The starting design was a 122-residue nanobody (VHH) directed at the type I restriction enzyme R protein N terminus (HSDR_N) from an uncultured bacterium. All structures were predicted, and each effect on binding was computed from the modelled interface rather than measured.

Target sequence: MPSWVRQHFVHFLLAHKGYPQALMANEVQVQLNGTKKRCDTVLYRRDLTARMIVEYKAPEIEITQKVFDQITRYNMVLKVDYLIVSNGLQHYCCRIDYEHNSYTFLQDIPEYQNL

Starting binder sequence: EVQLVESGGGLVQPGRSLTLSCAASGFSIINYIAGWYRQAPGKQRELVAAILSDGTYYADSVKGRFTISRDNAKNSIYLQMNSLRPEDTALYYCALRDPSILSPPPGGGIYWGQGTQVTVSS

Co-folded model of the target and the binder:
Amino acid sequence: MPSWVRQHFVHFLLAHKGYPQALMANEVQVQLNGTKKRCDTVLYRRDLTARMIVEYKAPEIEITQKVFDQITRYNMVLKVDYLIVSNGLQHYCCRIDYEHNSYTFLQDIPEYQNL
Amino acid sequence: EVQLVESGGGLVQPGRSLTLSCAASGFSIINYIAGWYRQAPGKQRELVAAILSDGTYYADSVKGRFTISRDNAKNSIYLQMNSLRPEDTALYYCALRDPSILSPPPGGGIYWGQGTQVTVSS
């Protein structure tokens, strides 16, 4: 995944959605059942809990429904509420419903203050 | 037994400086997300400054005046507060959160200190 994809999208979130850059951590390692996982970008709330994960793909990889389903299922074990998948050209955001083991696409990426 | 103990608060005149310290015991703070919060009477607790894995956060009201730092050898977090104003008066708390635990249980996954009072008054 080229580094410009992440840089571009992080700038977009800051400039257009009010996401504080200092609360977006990159390449975050987490432990899950004794196994380490790396998240591409984690957005933290001001209570310093993770609220959103952003996963990046190379620009030439189309983000299809099947690709999005796979990424979402993989990240559901981390229990964050929002997921974005971006290839720098396409961005898709969902809110995850853990009670019903499902997710809903959002029309737009939420403003930071609404997270 | 995890403990966070804040110190360094006090009564100071406007324009002066204070350094707050937060000493952790019972675990290593290396790699933890560290934060300083404050709560004035009748107000909600607000995040003032934080150290994440790849950067620092400052609330707009303190940018350029406050500096958060970490000393891993002393297992301690600091908040240098310069050019203090009456509106900085609050109870200040340090907090530590393990970044590898993304979605802790409600109210969990964070260690809090007891707080240290900072009063800025003539």

Numbering is sequential along each chain and follows no antibody scheme. Binder Ile33, Tyr37, Leu47, Ala50 and Arg97 surrounded Leu48 in a target loop, while CDR2 residues Leu52 and Tyr57 lay against target Leu23. From CDR3, Leu102 reached a nonpolar patch formed by target Val30, Val42, Ala50, Leu78 and Val80. Each trial was compared with the parent sequence, the best design up to that point.

## Trial 1: Pro99 to Thr

In CDR3, Pro99 only grazed target Val28, Gln29, Val30 and Tyr44. Modelling suggested that mutating it to Thr greatly enhanced recognition of the target, and this variant became the parent sequence. Thr99 packed against target Ala25 and Tyr44, and binder Arg97 also reached Tyr44, although binder Ile33 and Leu47 lost contact with target Leu48. Removing the proline ring may have freed the loop to settle against the target's strands.

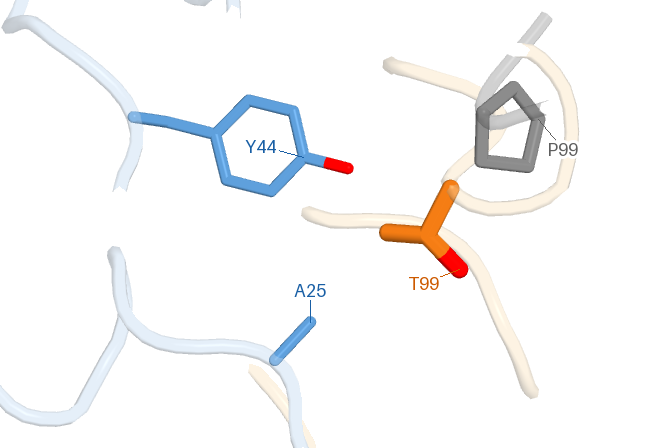
Pro99 to Thr beside target Ala25 and Tyr44, with the old side chain gray, the new one orange and target residues blue. Here and below, any dashes link polar atoms that lie close in one sampled model; a bond that most other predictions lack is treated as absent in the text.

## Trial 2: Ser103 to Thr

Ser103 in CDR3 hydrogen-bonded to the backbone of target Leu78. In the Thr variant, the interaction was predicted to be essentially unaffected, and the parent sequence was kept. Thr103 lacked that bond and only brushed target Leu78 and Lys79, suggesting that the bond contributed little.

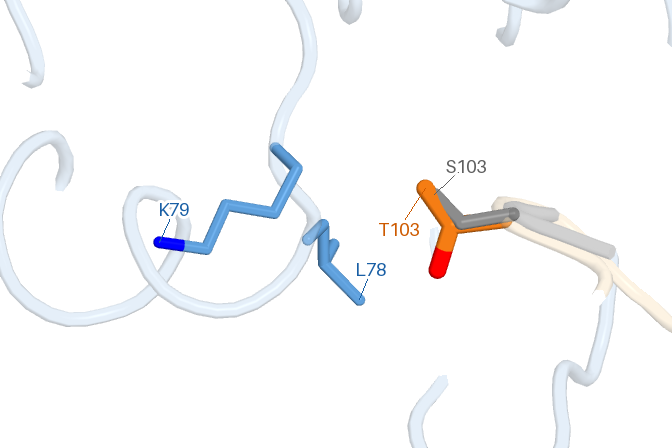
Ser103 to Thr, with target Leu78 and Lys79.

## Trial 3: Leu52 to Trp, Gly55 to Trp, Ser103 to Asp

In CDR2, Leu52 rested on target Ala22 and Ala25, and Gly55 skimmed target Gln21 and Ala22; in CDR3, Ser103 bonded to the target's Leu78 backbone. The three mutations gave a far worse predicted binder. No reliable pose emerged. Two indole rings may have crowded the target loop, or Asp may have been repelled by backbone carbonyls, but these effects were not separated.

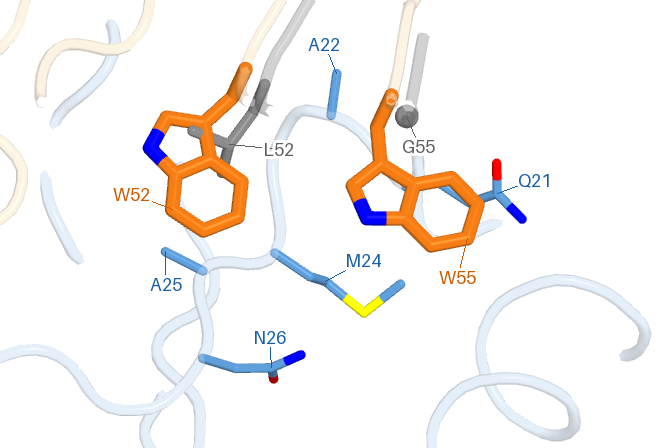
Leu52 to Trp and Gly55 to Trp, with target Gln21, Ala22, Met24, Ala25 and Asn26.

## Trial 4: Thr99 to Leu, Ser100 to Phe, Ile110 to Leu

Within CDR3, Thr99 contacted target Ala25 and Tyr44, Ser100 lightly touched target Gln29 through Gln31, and Ile110 lay on target Leu48. Swapping in the three residues was predicted to leave a much weaker binder. The complex could not be modelled with confidence. Larger side chains at 99 and 100 may have fitted poorly, though no single mutation could be blamed.

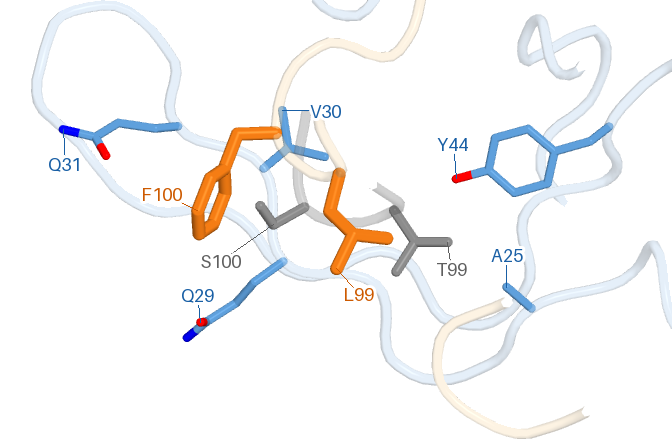
Thr99 to Leu and Ser100 to Phe, with target Ala25, Gln29, Val30, Gln31 and Tyr44.

## Trial 5: Tyr57 to Phe, Leu102 to Phe, Ser103 to Gly

Binder Tyr57 lay against target Pro20 and Arg46, Leu102 occupied the nonpolar patch, and Ser103 bonded to the target's Leu78 backbone. With the mutations in place, predicted binding was far weaker than for the parent sequence. The binder moved: Phe57 met target Ala22 and Leu23, Phe102 added target Ile53 to its contacts, and Gly103 lacked the hydrogen bond. Extra bulk in the patch or loss of the tyrosine hydroxyl may have displaced it.

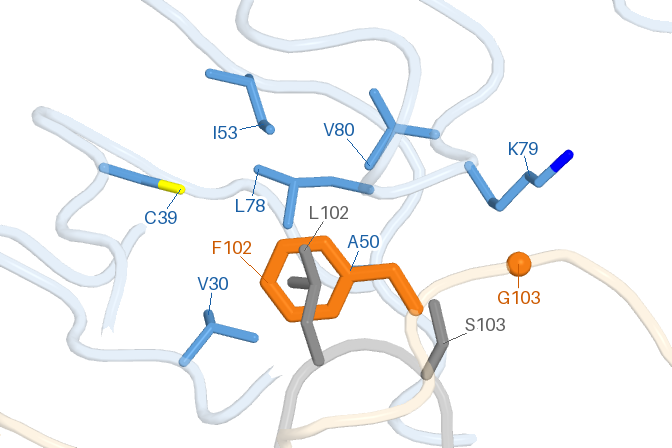
Leu102 to Phe and Ser103 to Gly, with target Val30, Ala50, Ile53, Leu78 and Val80.

## Trial 6: Leu52 to Gln, Thr99 to Asp, Ser100 to Leu

Binder Leu52 and Thr99 together covered target Ala22, Ala25 and Tyr44, while Ser100 skirted target Gln29 through Gln31. With the mutations introduced, computed affinity fell sharply. In an altered pose, Gln52 bonded to the backbone of target Gln21 and Ala22, Asp99 only grazed Gln21, and Leu100 found no consistent partner. Placing polar and charged groups against a largely nonpolar surface was a plausible cause.

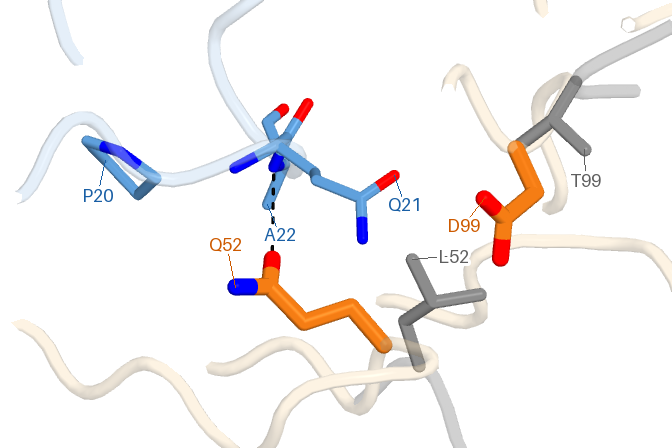
Leu52 to Gln and Thr99 to Asp near target Pro20, Gln21 and Ala22, with the old binder superimposed on the new pose.

## Trial 7: Ser100 to Lys

Binder Ser100, in marginal contact with target Gln29 through Gln31, was mutated alone. Modelling suggested that Lys severely hindered recognition. Lys100 remained marginal, near target Val30 and Gln31, but the binder was repositioned: its Leu52 exchanged target Ala22 and Ala25 for Tyr44, and its Tyr37 lost target Leu48. The lysine's own contacts did not explain so large an effect.

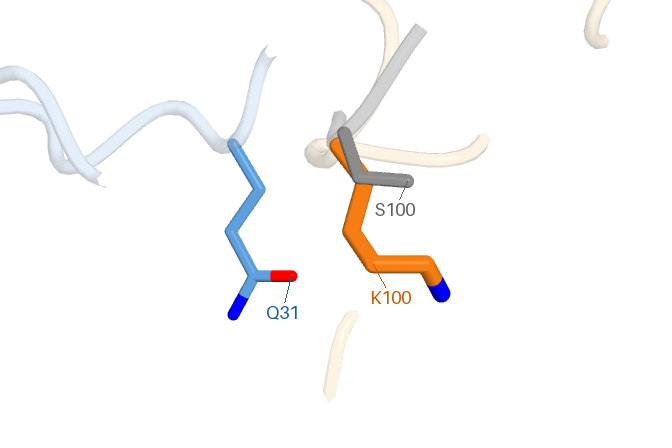
Ser100 to Lys near target Gln31, with the old binder superimposed on the new pose.

## Trial 8: Tyr57 to Ile

Tyr57 in CDR2 packed against target Pro20 and Arg46. In the Ile variant, the interaction was predicted to be strongly disfavoured. No dependable pose was obtained; a short, β-branched, nonpolar side chain may have been unable to span those two target residues.

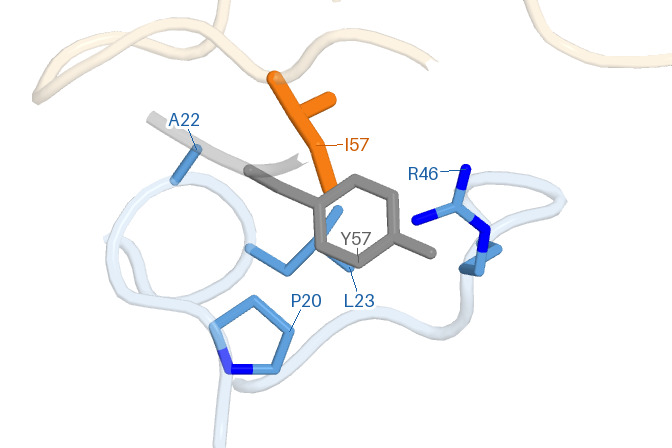
Tyr57 to Ile, with target Pro20, Ala22, Leu23 and Arg46.

## Trial 9: Ile33 to Leu

Ile33 in CDR1 touched target Leu23 and Tyr44. Its mutation to Leu gave a worse predicted binder. Leu33 kept both contacts and added target Leu48, so lost contacts did not account for the decline. The shape of isoleucine may simply have matched this surface better.

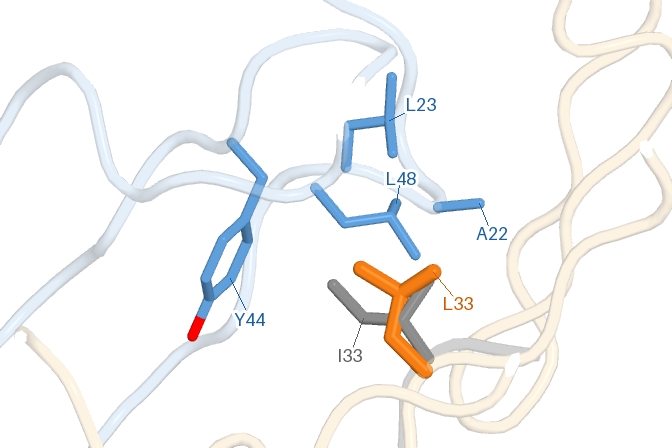
Ile33 to Leu, with target Ala22, Leu23, Tyr44 and Leu48.

## Trial 10: Arg97 to Phe

Arg97 in CDR3 lay against target Tyr44 and Leu48 and hydrogen-bonded to the Leu48 backbone. Swapping in Phe was predicted to leave a far weaker binder. The variant could not be placed reliably, perhaps because a rigid phenyl ring offers neither the reach nor the hydrogen-bond donors of arginine.

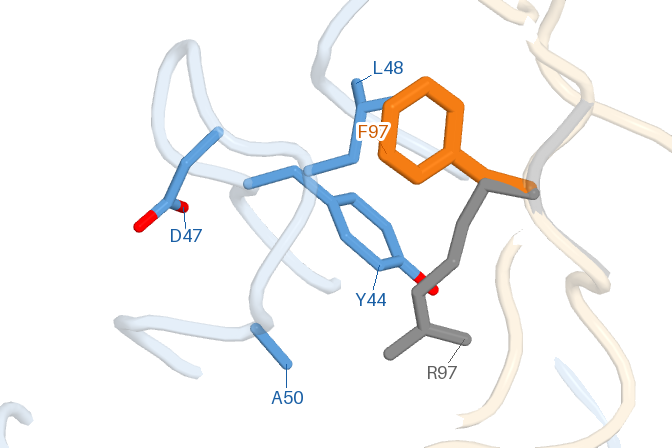
Arg97 to Phe near target Tyr44, Asp47, Leu48 and Ala50, with the variant superimposed on the earlier pose.

## Trial 11: Tyr57 to Ile, Thr99 to Val, Leu102 to Val

Binder Tyr57 contacted target Pro20 and Arg46, Thr99 met target Ala25 and Tyr44, and Leu102 sat in the nonpolar patch. With all three replaced, predicted binding was much weaker than for the parent sequence. The pose was uncertain. Because Tyr57 to Ile had been strongly unfavourable alone, little could be inferred about either valine.

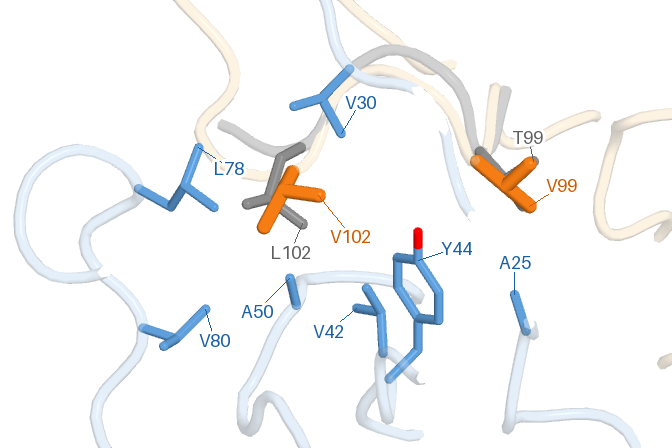
Leu102 to Val and Thr99 to Val, with target Ala25, Val30, Val42, Tyr44 and Leu78.

## Trial 12: Gly55 to Met, Tyr57 to Glu, Ser100 to Leu

Binder Gly55 brushed target Gln21 and Ala22, Tyr57 rested on target Pro20 and Arg46, and Ser100 grazed target Gln29 through Gln31. With the mutations introduced, computed affinity rose, and all three joined Thr99 in the parent sequence.

Met55 packed against target Gln21 and Ala22, while Glu57 retained target Pro20 and formed a salt bridge with target Arg46. CDR3 rearranged: Leu100 and Leu102 made backbone-to-backbone hydrogen bonds with target Gln29, and Leu102 left target Val42, Ala50 and Leu78. Added packing, charge complementarity and strand-like pairing may each have helped, but none was isolated.

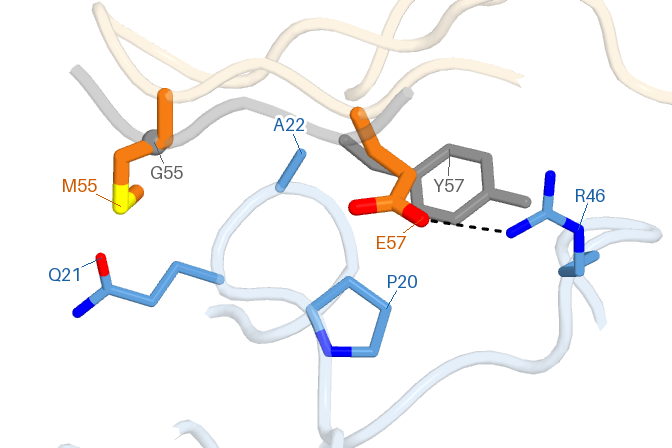
Tyr57 to Glu and Gly55 to Met, with target Pro20, Gln21, Ala22 and Arg46.

## Trial 13: Pro106 to Leu

Pro106 in CDR3 contacted target Ala50 and Lys79, with a main-chain hydrogen bond to the former. Modelling suggested that Leu did not appreciably affect recognition, and Pro was retained. Leu106 lost the bond and packed against target Ala50 and Val80, possibly an even trade.

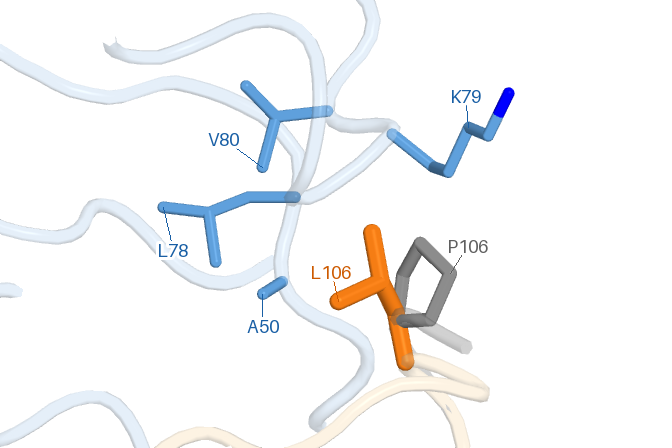
Pro106 to Leu, with target Ala50, Leu78, Lys79 and Val80.

## Trial 14: Ala59 to Asp

Ala59 in CDR2 made no persistent target contact. In the Asp variant, the predicted interaction was about the same, and the mutation was not adopted. Asp59 formed a salt bridge with target Arg46, while binder Ser103 lost its bond to the target's Gln31 backbone. With binder Glu57 already paired to that arginine, a second carboxylate may have been redundant.

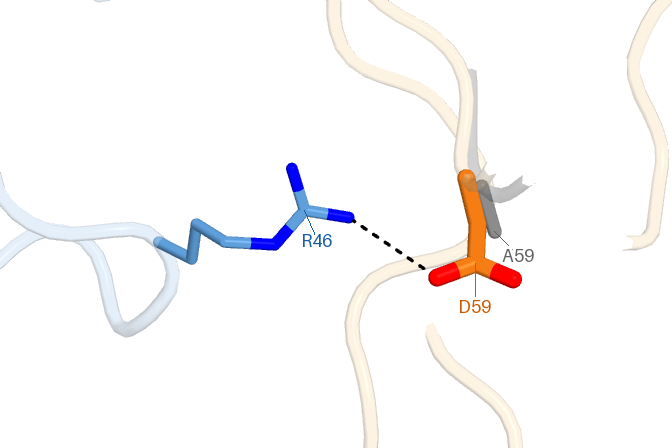
Ala59 to Asp, with target Arg46.

## Trial 15: Ser103 to Leu, Pro104 to Val, Pro106 to Trp

In CDR3, Ser103 bonded to the target's Gln31 backbone, Pro104 touched target Leu32 and Leu78, and Pro106 met target Ala50 and Lys79. Swapping in the three residues was predicted to leave a weaker binder. Trp106 engaged target Ala50 and Leu78 through Val80, but Leu103 lost the hydrogen bond, Val104 lost target Leu78, and binder Thr99 lost target Tyr44. Removing two prolines may also have loosened the loop.

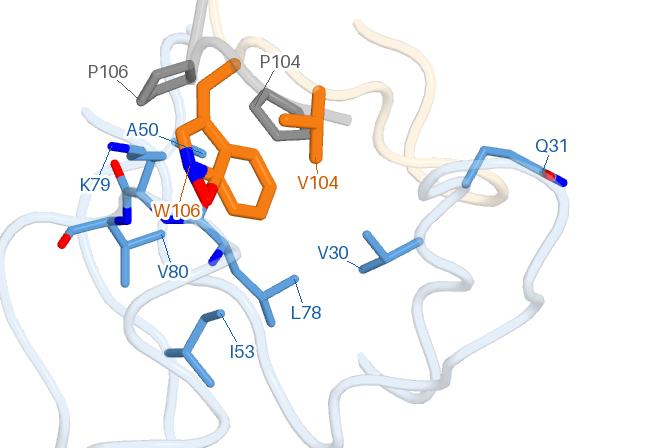
Pro106 to Trp and Pro104 to Val, with target Gln31, Ala50, Leu78, Lys79 and Val80.

## Trial 16: Gly107 to Thr

Gly107 in CDR3 scarcely reached target Thr49. With Thr introduced, computed affinity held steady, and the parent sequence stood. Thr107 packed against target Thr49, but binder Leu52 lost target Ala25, perhaps offsetting the gain.

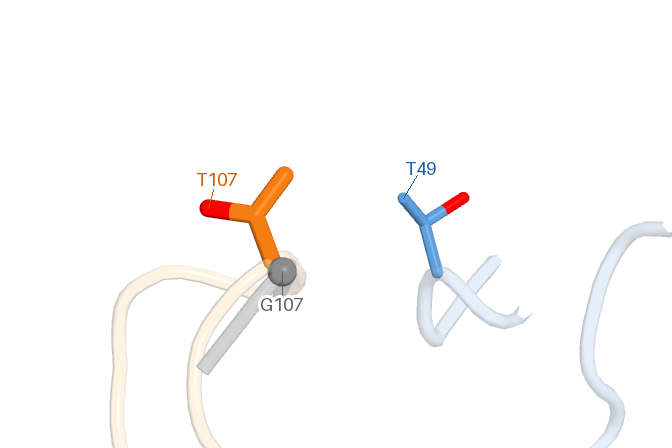
Gly107 to Thr, with target Thr49.

## Final design and target preferences

The best design was that of trial 12, carrying Gly55 to Met, Tyr57 to Glu, Pro99 to Thr and Ser100 to Leu. Its interface was modelled confidently, and its predicted binding was far better than that of the starting design.

Final binder sequence: EVQLVESGGGLVQPGRSLTLSCAASGFSIINYIAGWYRQAPGKQRELVAAILSDMTEYADSVKGRFTISRDNAKNSIYLQMNSLRPEDTALYYCALRDTLILSPPPGGGIYWGQGTQVTVSS

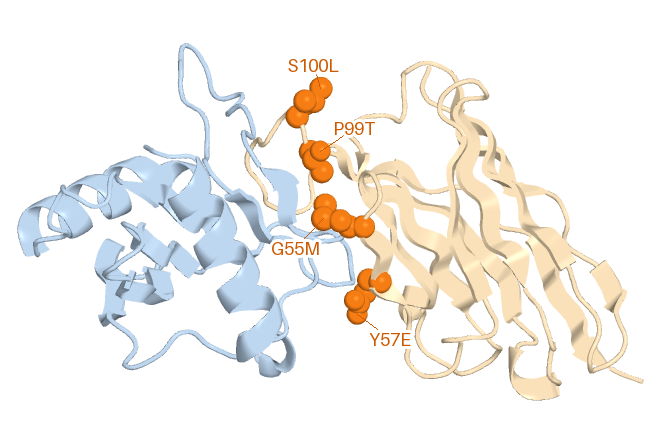
The final complex, with the target pale blue, the binder pale orange and side chains differing from the start as orange spheres.

The predictions favoured a binder that enclosed target Tyr44 and Leu48 with Ile33, Arg97 and a small, non-proline Thr99, supported by Tyr37 and Ile110. In CDR2, they favoured nonpolar Leu52 and Met55 around target Ala22 and an acidic Glu57 opposite target Arg46, although Met55, Glu57 and Leu100 were supported only as a set. Binder residues 100 to 103 ran along the backbone of target Gln29 through Gln31, and Pro104 and Pro106 covered target Leu78 and Ala50, respectively.

Individually, the predictions disfavoured Leu at binder position 33, Ile at 57, Phe at 97, Pro at 99 and Lys at 100. Combinations placing Trp or Gln at 52, placing Leu or Asp at 99, or replacing both Pro104 and Pro106 also fared poorly. Additional contacts from positions 59 and 107 brought no predicted benefit.